Fitting a nanobody to a bacterial ribonuclease P protein

The site on this ribonuclease P protein from Chloroflexota mixes two kinds of chemistry. Greasy helical side chains lie beside loops that offer exposed backbone, an aspartate and nearby arginines, so a binder must cover nonpolar surface while accommodating charged and polar groups. Every structure and every effect on binding described here is a model's plausible estimate, not an experimental measurement.

Target sequence: MQRERRLRKSSDFAAARRHGRSWADPLLVLIARRNGADASRFGFAVGRRVGNAVVRNQIKRRLRALTRPVDIADGWDLLFIARQGAANSSFSELARAVSRLLKRSRVASL

Starting nanobody: QVQLQESGGGLVQAGGSLRLSCAASGNLFAFIALGWYRQAPGKEREFVAAISSGGSTLYADSVKGRFTISRDNAKNTVYLQMNSLKPEDTAVYYCASGNKRYWGQGTQVTVSS

Numbering is sequential along each chain, with no antibody scheme. The nanobody initially lays CDR1 against the target's helices and the P69 to D71 loop, with CDR2 at target D71 and CDR3 near target R68. All substitutions are in the binder, and each mutant is compared with the working design, the best so far.

The first mutant is F31E/S53L/N99M/Y102S. Binder F31 nestles among target V70, S99, L102, K103 and A108, while S53 hydrogen-bonds to target D71, N99 bonds to the backbone of target R68, and Y102 rests on target P69. Predicted binding is greatly reduced, and the model cannot place the mutant reliably. A carboxylate in a largely nonpolar pocket is a plausible cause, but the four effects cannot be separated.

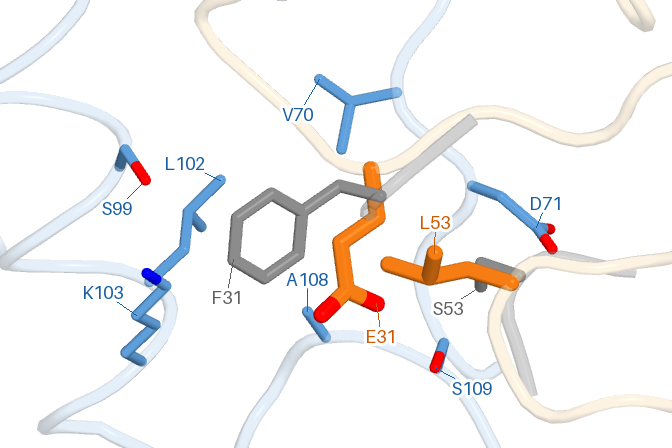
F31E/S53L overlaid on the earlier pose near target V70, D71 and L102, with old side chains gray, new ones orange and target residues blue. Throughout, dashed lines are the polar contacts of just the one model drawn; the text follows the consensus of the predictions, so the two can differ.

A30V enlarges a CDR1 residue that has no consistent contact with the target. Predicted binding is essentially unchanged. The valine reaches target L110, but touching this terminal residue seems to add little, and the starting design stays.

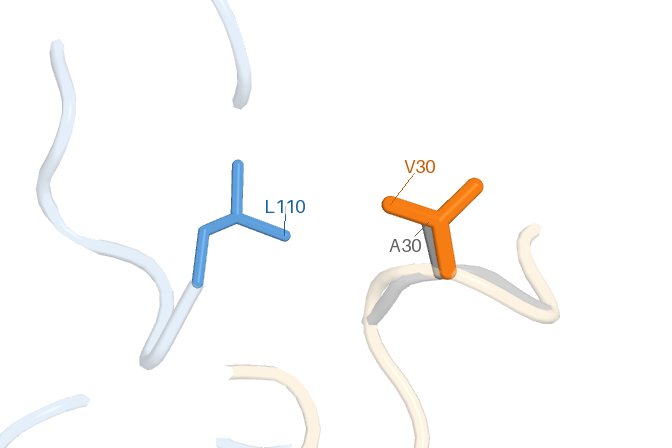
A30V beside target L110.

I32W/S52R/N99Y/K100G alters all three CDRs. Binder I32 lies on target P69, S52 grazes target D71, N99 bonds to the target R68 backbone, and K100 has no regular partner. The mutant outperforms in silico and becomes the working design. W32 covers P69, R52 forms a salt bridge with D71 and a hydrogen bond to target S109, and Y99 meets target R5 and bonds to D71. G100 makes no lasting contact. Elsewhere, binder N27 gains target L66, and binder Q1 loses a backbone bond to target A65. Both a broader ring over proline and charge pairing could help, though this mutant cannot apportion credit.

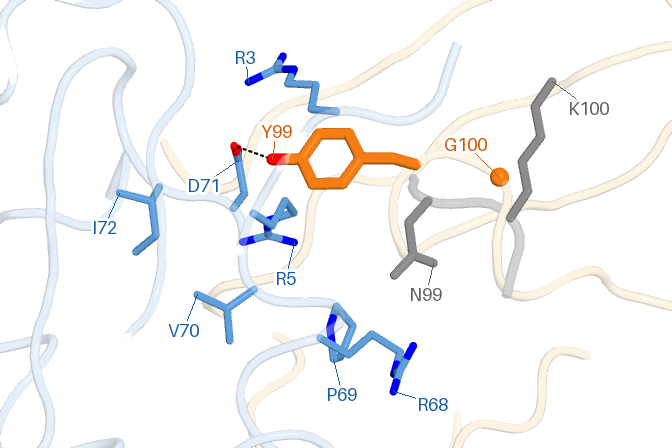
N99Y/K100G near target R5, R68, P69 and D71.

G54A adds a methyl group where CDR2 makes a backbone hydrogen bond with target S109. The substitution is predicted to be harmless but brings no gain, so it is not kept. The bond survives and the alanine touches S109, suggesting room for a small side chain.

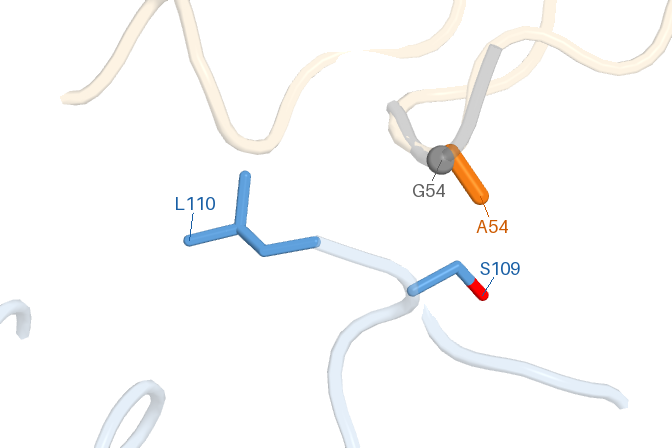
G54A beside target S109 and L110.

In N27V/A30I/W32S/Y99L, the residues replaced are N27, against target L66 and A95; A30, brushing target L110; W32, over target P69; and Y99, at target R5 and D71. This is a far poorer predicted binder, with no dependable binding arrangement. Serine would leave much of the proline uncovered, although any of the other substitutions may contribute.

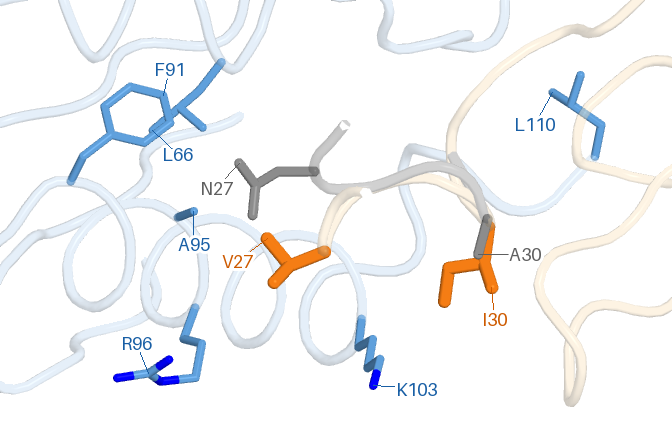
N27V/A30I near target L66, F91, A95 and L110.

S53D replaces a CDR2 serine that bonds to target D71 through both backbone and side chain, and also to the backbone of target S109. It is predicted to impair binding severely. The aspartate keeps the S109 bond and touches target A108, but the bonds to D71 disappear. Trading a hydrogen-bond donor for a negative charge next to another carboxylate probably explains the loss.

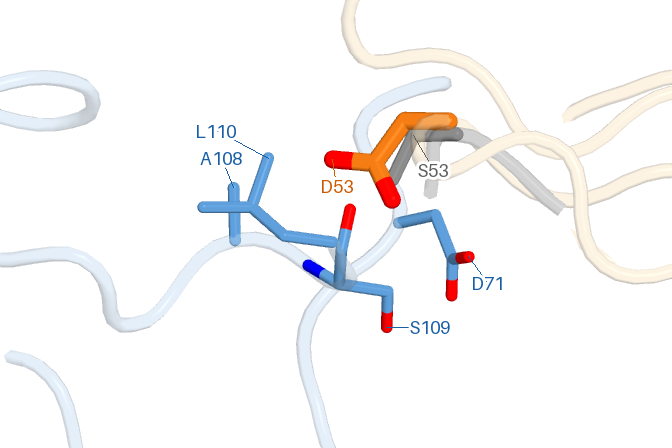
S53D near target D71, A108 and S109.

Y99N restores the original CDR3 asparagine, removing the tyrosine that touches target R5 and bonds to target D71. Predicted binding holds level, and Y99 stays. The asparagine recovers its bond to the target R68 backbone, and binder S53 gains one to the D71 backbone. Position 99 apparently has two comparable solutions, so tyrosine is unlikely to account for the earlier gain by itself.

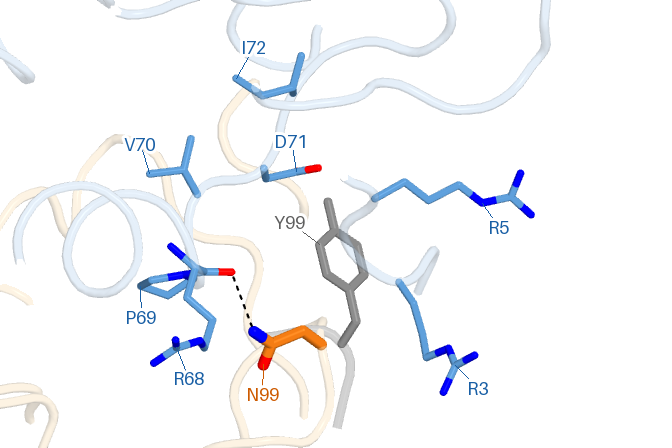
Y99N near target R5, R68 and D71.

R52K keeps the positive charge of a residue that forms a salt bridge with target D71 and bonds to target S109. The mutant performs about equally in silico, and R52 is retained. Lysine gives up both interactions and lies against target L110, while binder Y99 picks up a backbone bond with target M1. The salt bridge, attractive as it looks, seems replaceable.

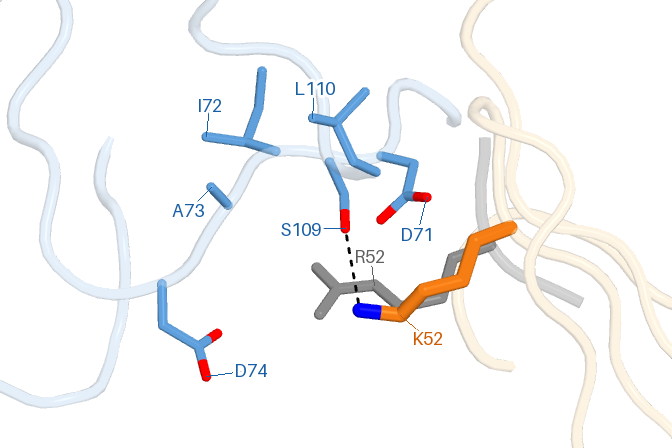
R52K near target D71, S109 and L110.

W32Y puts a smaller aromatic ring where tryptophan covers target P69. The substitution is predicted to be harmful. Tyrosine still touches the proline, so the identity of the contacts does not explain the difference. The broader indole may simply cover it better.

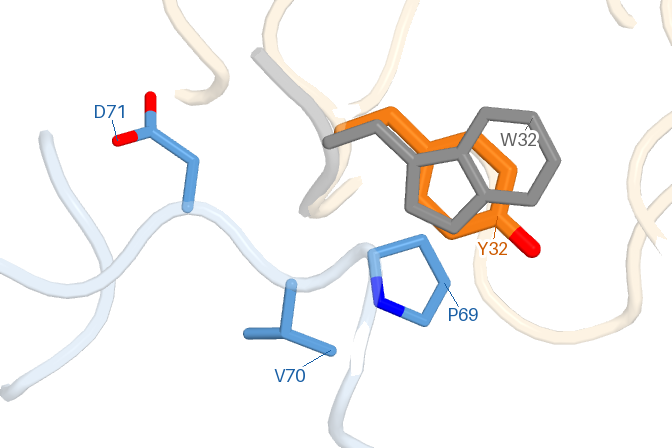
W32Y near target P69, V70 and D71.

W32I/A33S/R52S/Y99N returns three positions to their starting residues and adds a hydroxyl at a fourth. Binder W32 sits on target P69, while A33, R52 and Y99 all meet target D71. Predicted binding falls sharply, and no trustworthy complex emerges. Y99N alone is neutral, which points toward the lost tryptophan, the lost arginine or the new serine, singly or together.

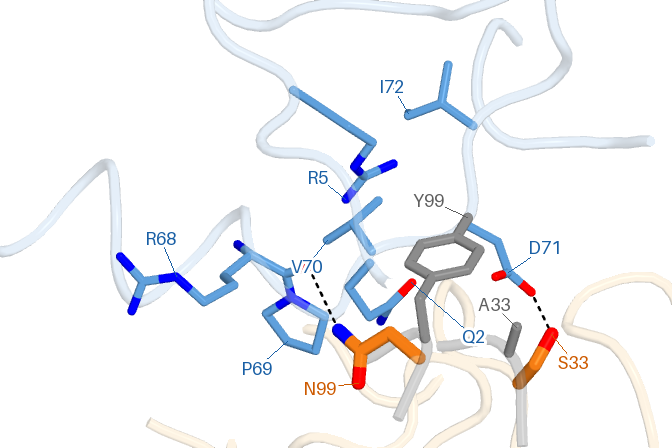
Y99N/A33S near target R68, P69 and D71.

L28T/R52W/G54N/Y99N changes a leucine tucked against target L66, V98 and S99, along with R52 and Y99 at target D71 and G54 at target S109. The mutant underperforms badly in silico, and its position on the target is uncertain. Threonine may be too short and polar for the helical patch, and tryptophan may crowd CDR2, but neither is tested alone.

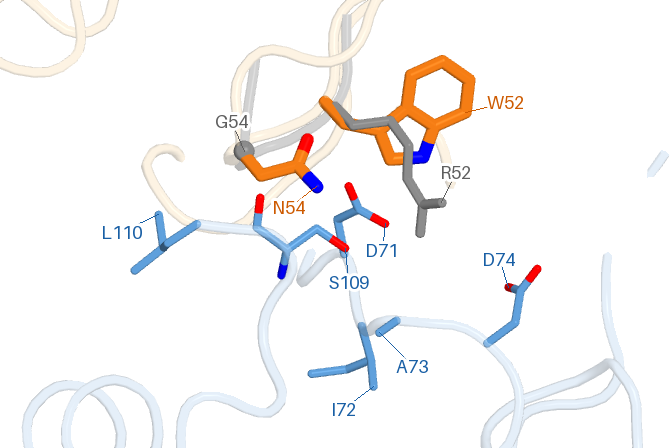
R52W/G54N overlaid on the earlier pose near target D71, S109 and L110.

N27P replaces a polar CDR1 residue lying against target L66 and A95. It is predicted to improve binding and joins the working design. Proline keeps both contacts and adds target F91. Its nonpolar ring likely suits these hydrophobic neighbors better than an amide does, and it may also steady the loop.

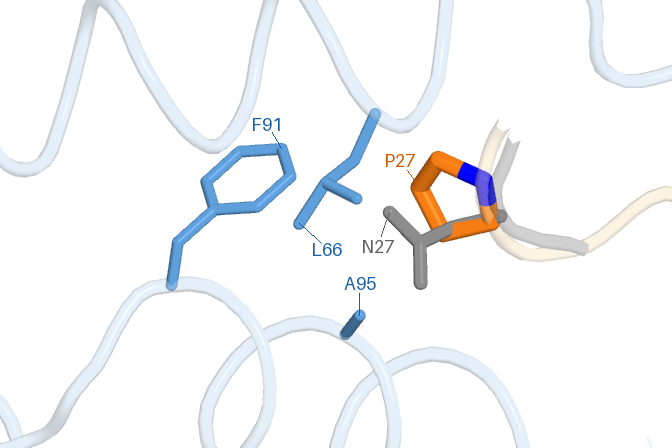
N27P against target L66, F91 and A95.

R101D reverses a CDR3 charge that rests against the like-charged target R68. Predicted binding is about the same, so R101 remains. The aspartate touches R68 without forming a salt bridge, and binder Y99 loses its bond to target D71. Any relief from repulsion is apparently small or offset.

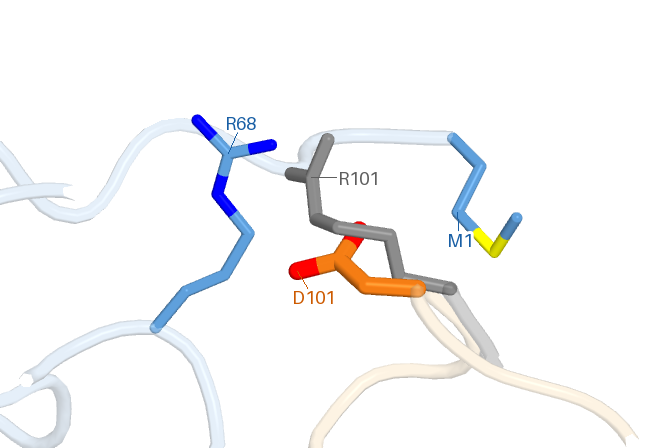
R101D near target M1 and R68.

F31V shrinks the side chain that fills the pocket of target V70, S99, L102, K103 and A108. It is predicted to be very harmful. Valine keeps the backbone bond with target D71 but reaches only V70 and A108, and binder Y102 loses a hydrogen bond it had been making to target R68. Hydrophobicity without sufficient size appears inadequate here.

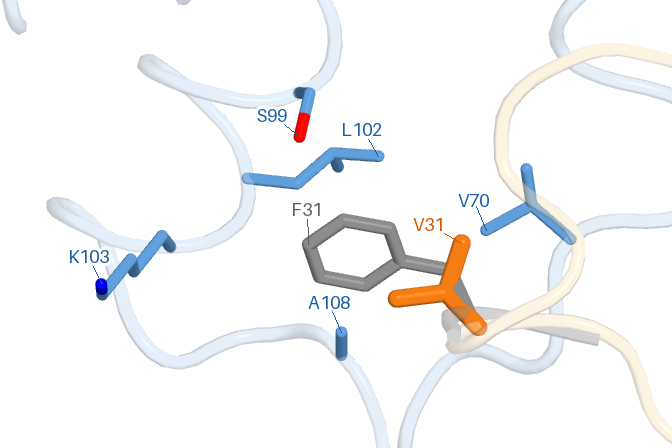
F31V among target V70, S99, L102, K103 and A108.

F31L tries a longer aliphatic side chain in place of the same pocket-filling ring. The mutant is a poorer predicted binder, though by less than with valine. Leucine touches target V70, S99 and L110 and keeps the D71 backbone bond, but misses target L102, K103 and A108. The bond from binder Y102 to target R68 is again lost. The order of phenylalanine, leucine and valine suggests that filling the pocket matters.

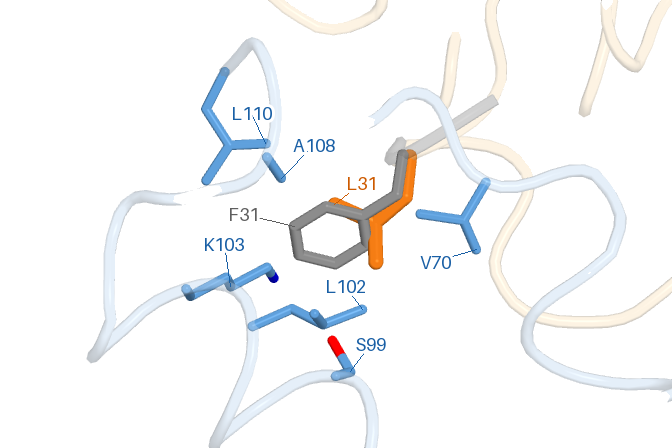
F31L near target V70, S99, L102 and L110.

F31L/G54R/G98R/Y102T combines that pocket substitution with three more. Binder G54 lightly touches target S109 and L110, G98 skims target R68 and P69, and Y102 lies against both of those and bonds to R68. Predicted binding is reduced. L31 meets target V70 and L102, and R54 lies along S109 and L110, while R98 and T102 find no stable partner. F31L alone could account for a loss of this order, so little can be inferred about the others.

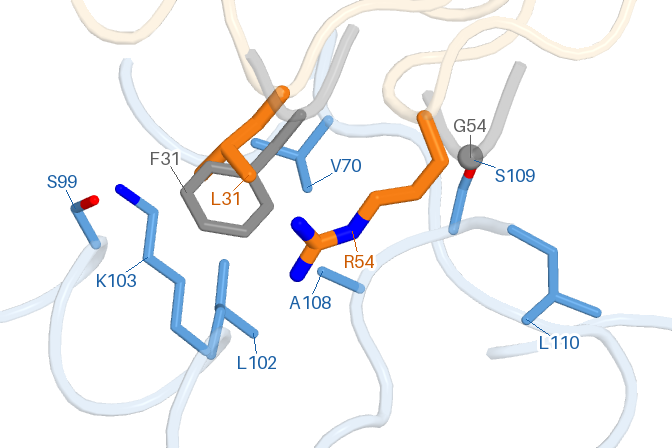
F31L/G54R near target V70, L102, S109 and L110.

G98T gives a side chain to the CDR3 glycine that only skims target R68 and P69. The substitution is predicted to be helpful and is carried forward. Threonine itself hardly reaches target Q2, but its neighbors shift. Binder Y99 exchanges its hydrogen bond to target D71 for close contact with P69 and D71, and binder R101 leaves R68 for Q2. The benefit is probably indirect, with a branched residue shaping the loop.

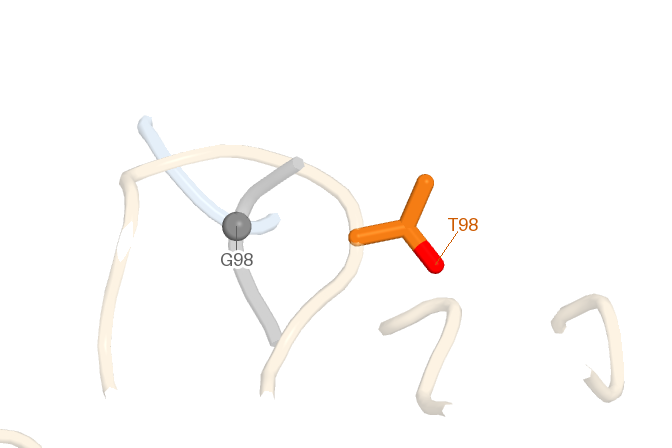
G98T, with the previous binder overlaid on the new pose and no target residue near enough to draw.

P27T/F31Y/R101K/Y102L changes P27 at target L66, F91 and A95, F31 in its pocket, R101 at target Q2, and Y102 at target R68 and P69. The combination is predicted to impair binding heavily. T27 only brushes the helix around target A95, K101 scarcely meets Q2, and the leucine at 102 loses touch with the target. Y31 stays in the pocket, exchanging target K103 for L110. Weakened contact in both CDR1 and CDR3 may be responsible, so the added hydroxyl cannot be singled out.

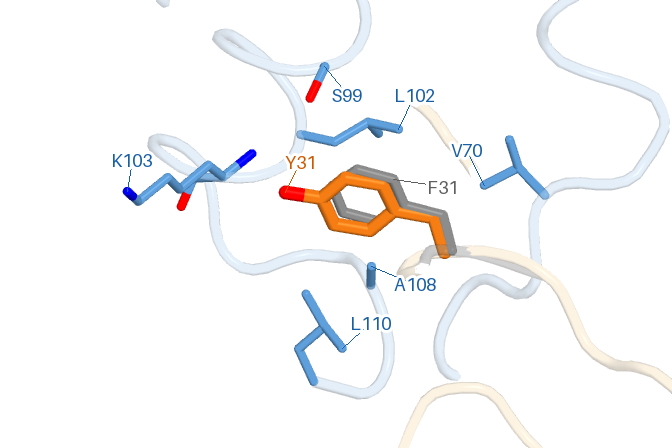
F31Y among target V70, S99, L102, A108 and L110.

R101D now comes in the presence of T98, where the arginine lies against target Q2. This time predicted binding is greatly reduced. The nanobody adopts a different pose, with D101 bonding to target S99 and forming a salt bridge with target K103. Those interactions belong to a less favored arrangement. Since the same substitution is neutral with G98, its effect seems to depend on the surrounding loop.

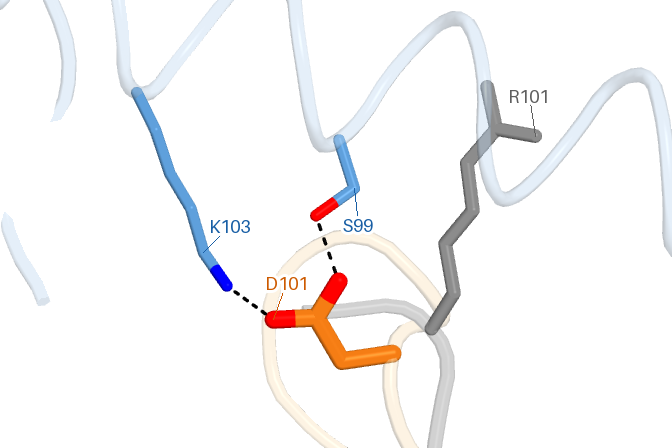
R101D near target S99 and K103, with the previous binder overlaid on the new pose.

The best design overall carries N27P/I32W/S52R/G98T/N99Y/K100G. It is a far better predicted binder than the start, and its interface is modelled with confidence.

Final nanobody: QVQLQESGGGLVQAGGSLRLSCAASGPLFAFWALGWYRQAPGKEREFVAAIRSGGSTLYADSVKGRFTISRDNAKNTVYLQMNSLKPEDTAVYYCASTYGRYWGQGTQVTVSS

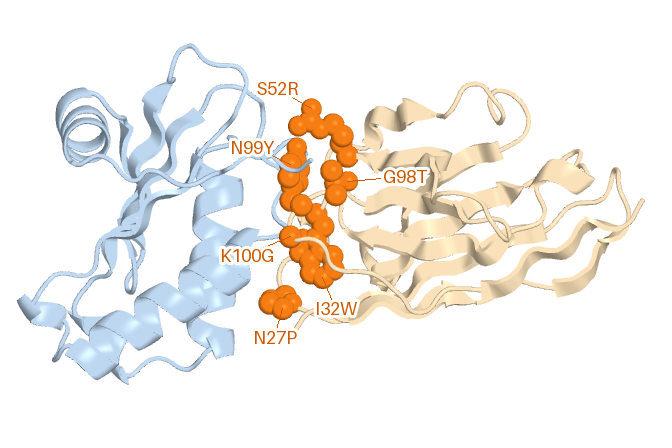
The whole final complex, with the target pale blue, the binder pale orange and side chains that differ from the start as orange spheres.

For this target, the predictions favor a CDR1 rich in nonpolar rings. Phenylalanine at 31 fills the pocket around target V70 and L102 while its backbone bonds to target D71, and smaller aliphatic residues do less well. Tryptophan is preferred to tyrosine at 32, over target P69. Proline at 27 suits target L66, F91 and A95, and the adjacent binder L28 covers more of that helical surface, though it is never varied alone.

Around target D71, they favor the small hydrogen-bond donor serine at 53, with either arginine or lysine at 52. In CDR3, they favor threonine at 98, apparently for loop shape, and retain Y102 against target R68 and P69. Position 99 accepts tyrosine or asparagine, at least with G98. The things to avoid are an acid at 53, less bulk at 31 or 32, and aspartate at 101 once T98 is present. Extra contacts with the target's C-terminal residues, or a new salt bridge alone, are no assurance of better predicted binding.